Engineer: The target is a bacterial Mur ligase family protein, possibly a single domain: SENAKYFVFESDEYERHFMPYHPEYSIITNIDFDHPDYFTSLEDVFNAFNDYAKQITKGLFVYGEDAELRKITANAPIYYYGFDAEGNDFVARDLRRSTTGSTFTVHFRGQELGQFHIPTFGRHNTMNATAVIGLLYTAGFDLNLV

The starting design is an 80-residue minibinder: MKRVRFEYRVNGKRVRAEVYPFGSLLIVNLYLDPDDDSPPIDVVIPIGNFDRDKVYYIFNARIIVSRKDGRRVIEAYPLQ

The two are predicted to dock like this:
């Protein structure tokens, strides 16, 4: 492992730049479930997500339990992920805490893909992992990368 | 520069990550085979305004977004 620090300034110049490439697969997440106050500029965040989503070519994975994120449209297929079995394509179930992290299962439209372990805790970390698992499954990557 | 670049291992396999802000978003590019010229997987996170540190756990990396002396600081640490 390494310790790294970088300084990043928020600037108007980044908000002017169009993304110079067309990503094939992307995950859109709201993983800060403990600190939801980023919505003080919700309209700007949504517009940025929506502008970005139009550029995805093969698959977009969106957190499905956020009503604003559900408004995103894209040219590529959209897959939703979450805990709620209704309305989501990729669903985490049976989240259990252990001494070394968390275990849970992931299901795709009712079909169990497997049981997974992550070395962290909490619902937001489980949702991050579920999104990655869904992407890997859809794109044909090795699910053991999680 | 405004990008955090690092390489780490996930289950013994090399992964390269690049993390940078893009307007109200934080973009995480994940190269699952860094020896291949395949495009990355993007993880897109809203960072907006914040009044305390934000911690994200993405693909066996911990990413911390904080503010120090009026500057937004991004740190990344592989989980190992």
């Amino acid at each position: 492992s390494e310790n790294a620090k970088y300084f990043v300034f928020e600037s108007d110049e980044y908000e002017r730049h169009f993304m110079p490439y067309h990503p094939e697969y992307s995950i859109i997440t709201n993983i800060d479930f403990d600190h939801p106050d980023y919505f003080t500029s919700l309209e700007d965040v949504f517009n940025a997500f929506n502008d970005y989503a139009k550029q995805i070519t093969k698959g977009l994975f969106v957190y499905g339990e956020d009503a604003e994120l559900r408004k995103i449209t894209a040219n590529a297929p959209i897959y939703y992920y979450g805990f709620d079995a209704e309305g989501n394509d990729f669903v985490a179930r049976d989240l259990r805490r252990s001494t070394t992290g968390s275990t849970f299962t992931v299901h795709f439209r009712g079909q169990e893909l497997g049981q997974f372990h992550i070395p962290t805790f909490g619902r937001h970390n489980t949702m991050n992992a579920t999104a990655v698992i869904g992407l890997l499954y859809t794109a044909g990557f090795d699910l053991n990368l999680v | 520069m405004k990008r955090v670049r690092f390489e780490y291992r996930v289950n013994g396999k090399r992964v390269r990550a690049e993390v940078y802000p893009f307007g109200s978003l934080l973009i995480v590019n994940l190269y699952l085979d860094p020896d291949d010229d395949s495009p990355p997987i993007d993880v897109v996170i809203p960072i907006g305004n914040f009044d305390r540190d934000k911690v994200y756990y993405i693909f066996n990396a911990r990413i911390i977004v904080s503010r120090k002396d009026g500057r937004r600081v991004i740190e990344a640490y592989p989980l190992q």

Where does it sit?

Analyst: Binder residues 42 to 44 pair as a strand with the target's Tyr25 to Thr29, while other contacts reach the target helices carrying Phe49 and Val132. Every structure and binding outcome here is computed, not measured.

Engineer: Each mutant builds on the best binder so far, the template. Take G23R with I45F. Gly23 grazes target Tyr14 and Glu15, and Ile45 grazes target Thr29. What happens to predicted affinity?

Analyst: It rises sharply, making this the template. Arg23 lies against target Ala48 and forms a salt bridge with Asp51, while Phe45 rests on target Thr29. Both larger side chains probably fill unused space, though their contributions can't be separated.

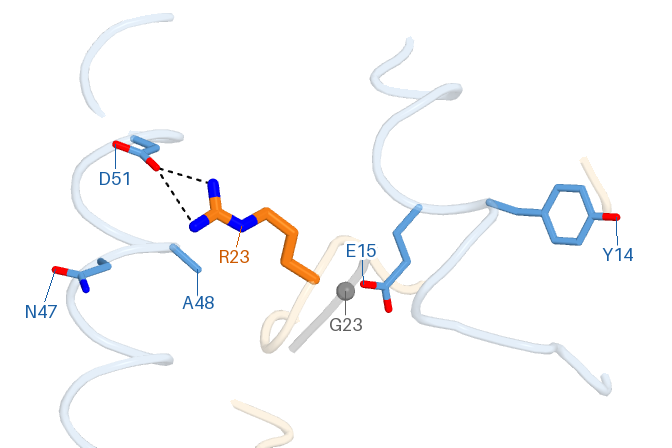
G23R near target Ala48 and Asp51, with the old side chain gray, the new one orange and target residues blue. Only one of the repeated predictions is pictured each time, with dashes for its possible hydrogen bonds; a bond that most other predictions lack is treated as absent in the text.

Engineer: In N11E with R72N, Asn11 starts out hydrogen-bonded to the target backbone at His117 and Val146, and Arg72 pairs with target Phe9. Would this bind less well?

Analyst: Yes, less well by prediction. Asn72 keeps the pairing, but Glu11 merely leans on target Val146. Glutamate lacks asparagine's hydrogen-bond donor, which may explain the loss.

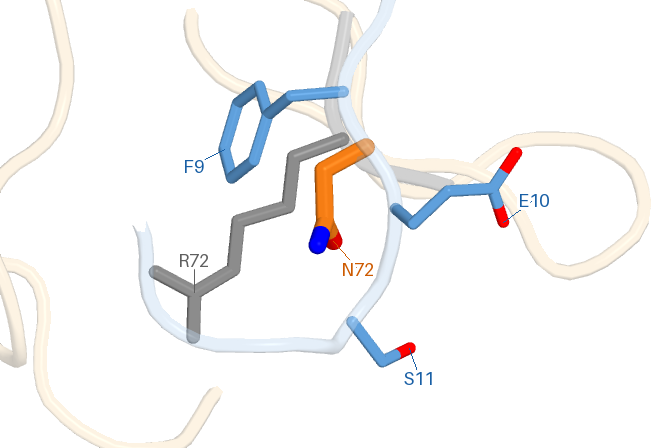
R72N beside target Phe9, Glu10 and Ser11.

Engineer: Next, R71L with I74F. Arg71 touches target Val8 and forms a salt bridge with Glu10; Ile74 contacts target Phe7 and Phe9. Which way does binding move?

Analyst: Downward, in the prediction. Leu71 cannot make the salt bridge, and Phe74 retains only its backbone pairing with target Phe7. Either loss could be responsible.

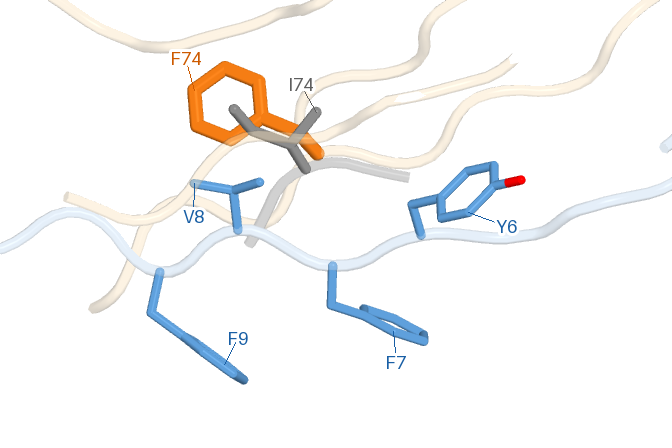
I74F alongside target Tyr6 through Phe9.

Engineer: What about D42S with R52V? Asp42 hydrogen-bonds to target Tyr21 and Tyr52 from the paired strand, while binder Arg52 has no lasting contact.

Analyst: Predicted affinity rises, and this becomes the template. The binder shifts, and Ser42 keeps the pairing while hydrogen-bonding to target Ser26 and Tyr52. Val52 makes no stable contact. A small, neutral hydroxyl may suit this enclosed spot better than a charge, though neither mutation appears alone.

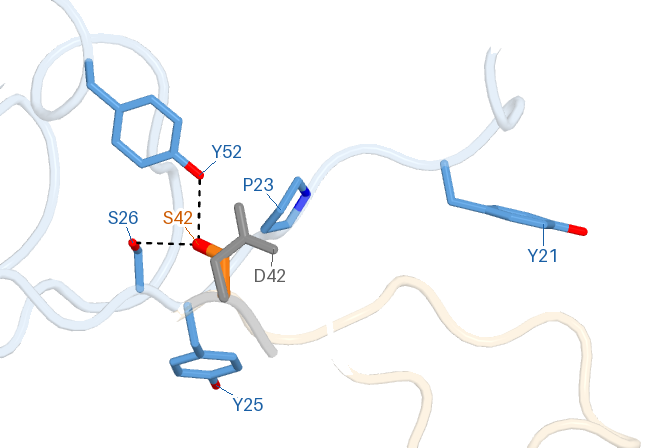
D42S among target Tyr21, Pro23, Ser26 and Tyr52.

Engineer: Would S42T with K54G weaken binding? Ser42 makes those hydrogen bonds, and Lys54 only brushes target Asp32 and His35.

Analyst: Yes, the predicted loss is severe, and no reliable complex emerges. Threonine's methyl could crowd the interface, or glycine could loosen the binder's strand.

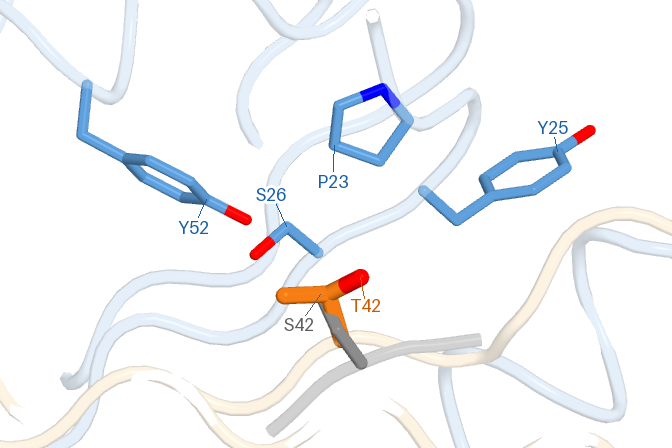
S42T near target Pro23, Tyr25, Ser26 and Tyr52.

Engineer: Pair S42T with L25I instead, where Leu25 rests on target Ala48 and Phe49. Which direction now?

Analyst: Modelled binding moves downward. Ile25 keeps both neighbors, and Thr42 stays paired but loses serine's side-chain hydrogen bonds, a plausible cost. A complex still forms in the model, so K54G probably contributes to the previous, larger drop.

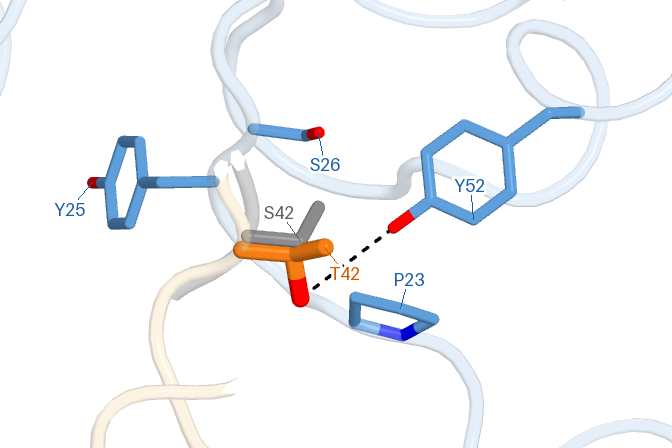
S42T with target Pro23, Tyr25, Ser26 and Tyr52 around it.

Engineer: Describe the effect of S24D with A76V. Ser24 lightly touches target Asp44, Val45 and Ala48, and Ala76 skims target Ala4 to Tyr6.

Analyst: Predicted affinity falls steeply, leaving the binder's placement uncertain. Asp24 might be repelled by target Asp44, although the bulkier Val76 could also matter.

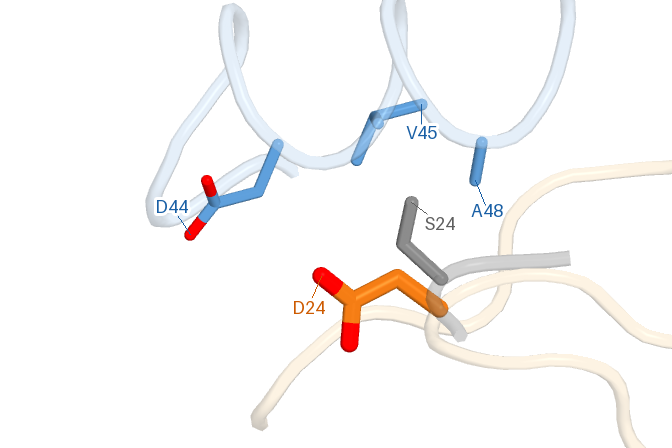
S24D next to target Asp44, Val45 and Ala48.

Engineer: Would I74W with Y77H bind less well? Ile74 now just grazes target Phe7 and Val8, and Tyr77 lies against target Lys5.

Analyst: Yes, weaker binding is expected. The binder shifts and neither new ring holds a contact. Binder Ile58 also leaves target Val132, so the bulky tryptophan may be displacing more than its own strand.

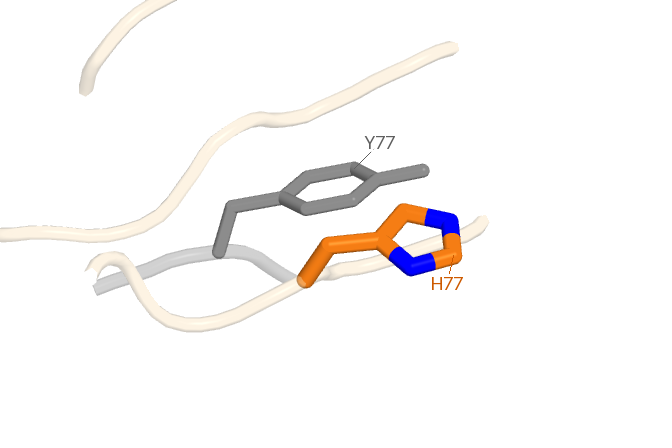
Y77H, with the old binder laid onto the new pose and no target residue near enough to draw.

Engineer: Where does S42R with F45N take binding? Ser42 bonds to target Ser26 and Tyr52, and Phe45 covers target Thr29.

Analyst: Far downward by prediction, with no dependable binding arrangement. Arginine is probably too long for serine's niche, and asparagine gives up a broad nonpolar surface.

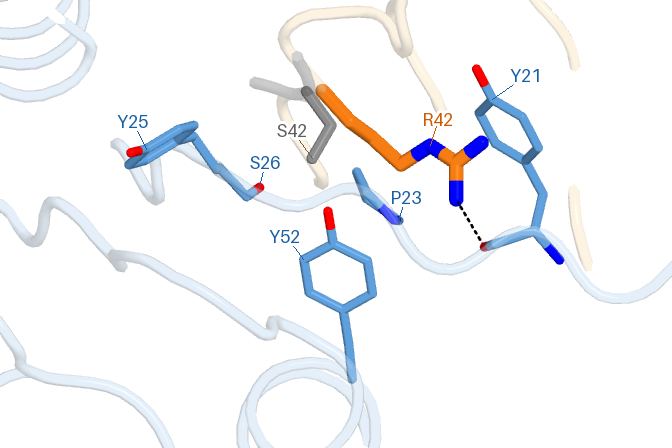
S42R amid target Tyr21, Pro23, Ser26 and Tyr52.

Engineer: How about Y20A with F59L? Tyr20 has no persistent contact, while Phe59 touches target Val132 and Leu145.

Analyst: Predicted affinity holds steady, and the template stays. Leu59 keeps target Val132 but loses Leu145, which binder Val10 picks up. Ala20 makes no lasting contact. A smaller hydrophobic residue seems adequate at 59.

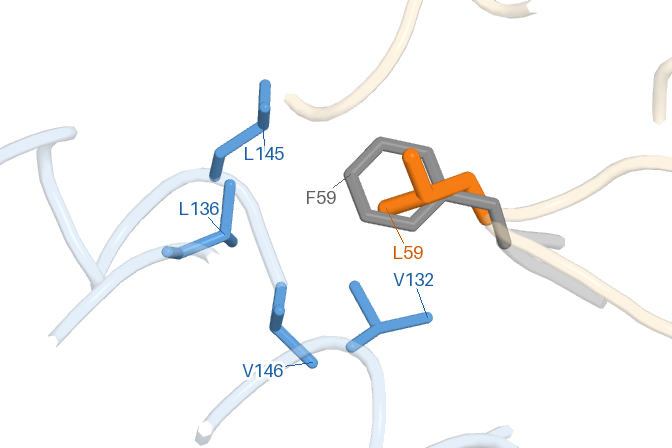
F59L facing target Val132, Leu136, Leu145 and Val146.

Engineer: Would M1I with R3Q lower affinity? Met1 brushes target Glu10 and Tyr14, and Arg3 has no regular partner.

Analyst: Yes, by a large predicted margin. Ile1 meets target Tyr14 and Gln3 grazes target Phe7, while the distant Ser42 loses its bond to target Ser26. The local contacts don't explain so large a drop.

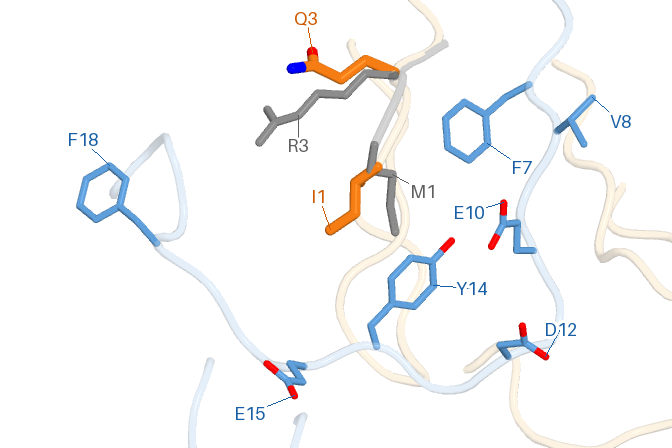
M1I and R3Q near target Phe7, Glu10 and Tyr14.

Engineer: Then N29S with L79E. Asn29 skims target Pro23, and Leu79 skims target Pro119 and Thr120. Up or down?

Analyst: Computed binding drops steeply, and no trustworthy complex results. Such light contacts offer little explanation.

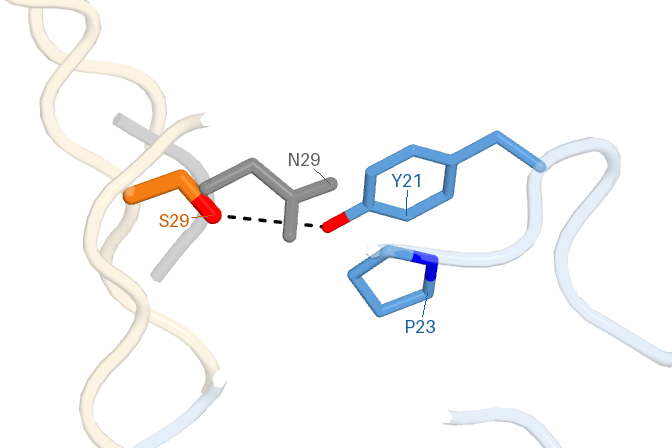
N29S near target Tyr21 and Pro23.

Engineer: Describe the change from R23D with P39I. Arg23 has its salt bridge to target Asp51, and Pro39 sits against target Glu24.

Analyst: Predicted affinity plunges, with no well-defined placement. Aspartate likely turns attraction to target Asp51 into repulsion, and losing proline may also relax the loop before the paired strand.

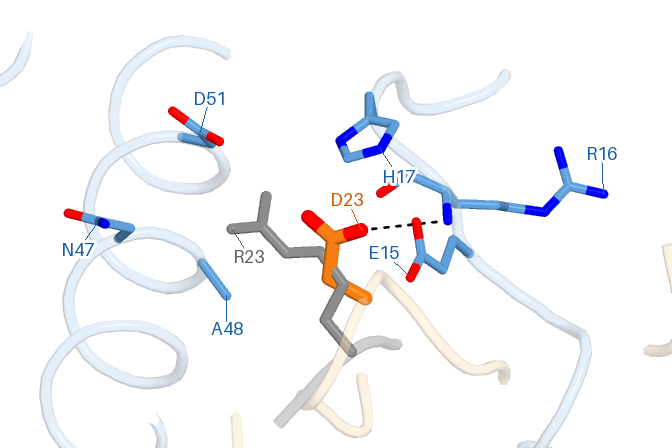
R23D near target Glu15, Ala48 and Asp51.

Engineer: Would K2E with Y56F bind less well? Lys2 brushes target Phe7 and Phe9, and Tyr56 has no consistent contact.

Analyst: No, it is predicted to bind better and becomes the template. Glu2 only skims target Phe9 to Asp12, and Phe56 holds no contact. Binder Phe6 newly meets target Tyr6, perhaps through a small rearrangement, but the cause of the gain is unclear.

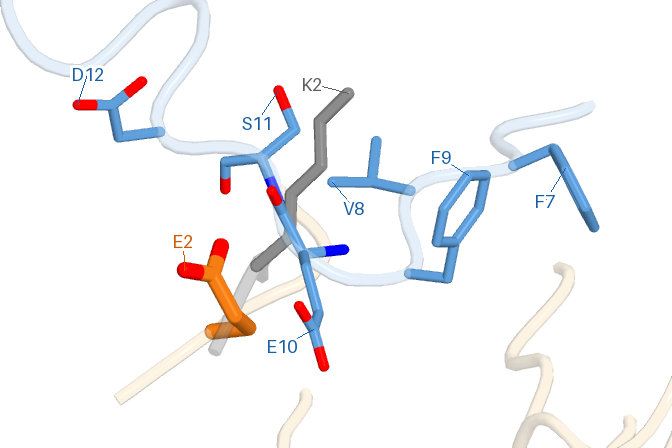
K2E beside target Phe7 through Asp12.

Engineer: Which way with N29D and I47V? Asn29 lightly touches target Pro23 and Tyr52, while Ile47 has no stable partner.

Analyst: Strongly downward, as modelled. Asp29 just reaches target Tyr21, and Val47 remains unengaged. Nearby, Pro40 leaves target Pro23 and Ser42 loses its side-chain bond to target Ser26. With both replacements of Asn29 in poorly faring mutants, asparagine may help organize this region.

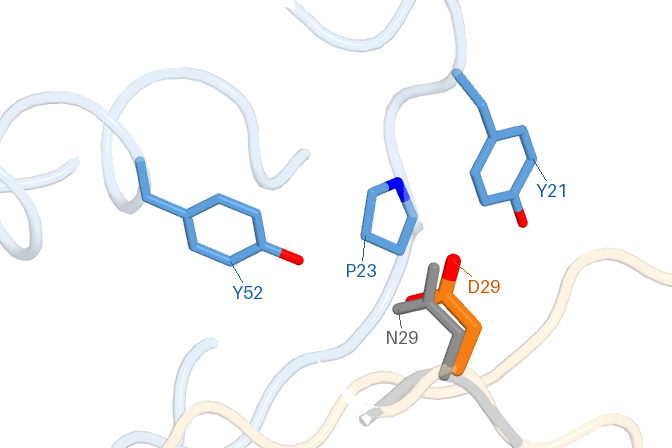
N29D near target Tyr21, Pro23 and Tyr52.

Engineer: What follows from N11Y with S24N? Asn11 hydrogen-bonds to the target backbone at Asn144 and Val146. Ser24 does so at target Asp44 and touches Val45.

Analyst: Predicted affinity falls a long way. Tyr11 lies against target Ile118 and Asn24 still touches target Val45, but those hydrogen bonds vanish. Both positions probably need their original short polar side chains to meet the backbone.

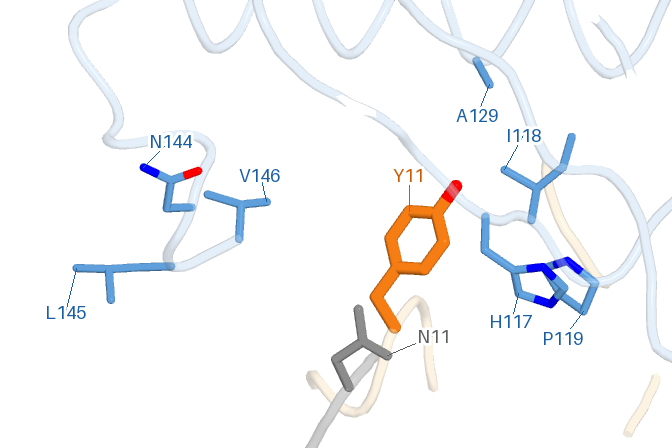
N11Y among target Ile118, Asn144, Leu145 and Val146.

Engineer: Would L25I with P39N weaken binding? Leu25 contacts target Ala48 and Phe49, and Pro39 contacts target Glu24.

Analyst: Yes, according to the prediction. Ile25 adds target Tyr52 and Asn39 hydrogen-bonds to target Glu24, yet Ser42 loses its side-chain bond to target Ser26. Both L25I mutants lose that bond, so isoleucine may disturb the fit, although its partner mutations could too.

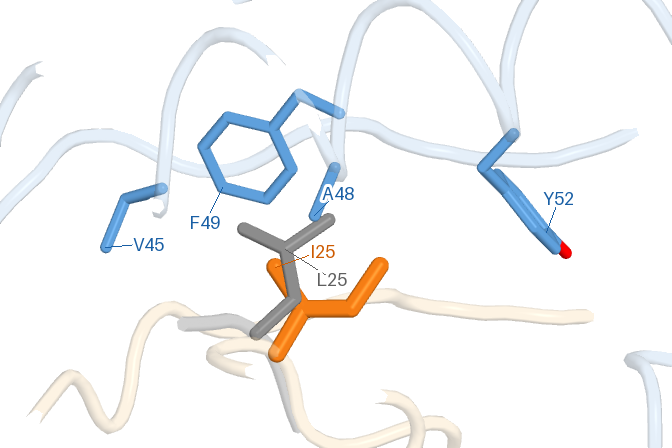
L25I against target Val45, Ala48, Phe49 and Tyr52.

Engineer: Which design comes out best overall?

Analyst: The one carrying G23R, I45F, D42S, R52V, K2E and Y56F, predicted to bind far better than the start: MERVRFEYRVNGKRVRAEVYPFRSLLIVNLYLDPDDDSPPISVVFPIGNFDVDKVFYIFNARIIVSRKDGRRVIEAYPLQ

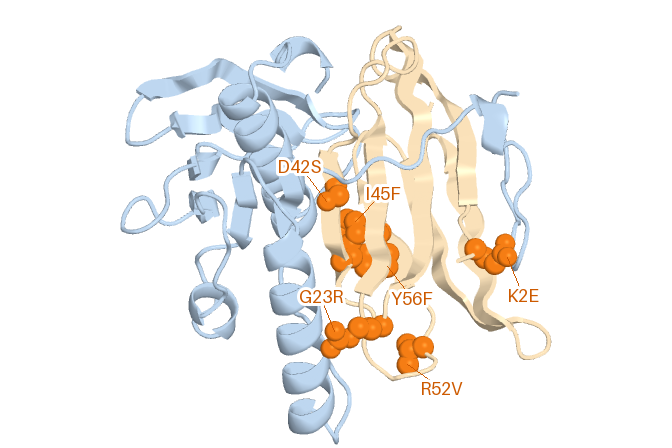
The final complex, with the target pale blue, the binder pale orange and side chains that differ from the start as orange spheres.

Engineer: So what does this target want from a binder?

Analyst: The predictions favor a strand paired with target Tyr25 to Thr29, with a small hydroxyl at binder position 42 reaching target Ser26 and Tyr52. Around it, they favor hydrophobic side chains: Leu25, Val44 and Pro46 against target Phe49, Phe45 on target Thr29, and phenylalanine or leucine at 59 on target Val132. At the edges, they favor Arg23 opposite target Asp51, with Asn11 and Ser24 bonding to the target backbone.

They argue against acidic residues at binder positions 23 and 24, branched or long side chains at 42, large rings at 74, and replacing Asn29 or Pro39. Because mutations come in pairs, each preference remains an inference.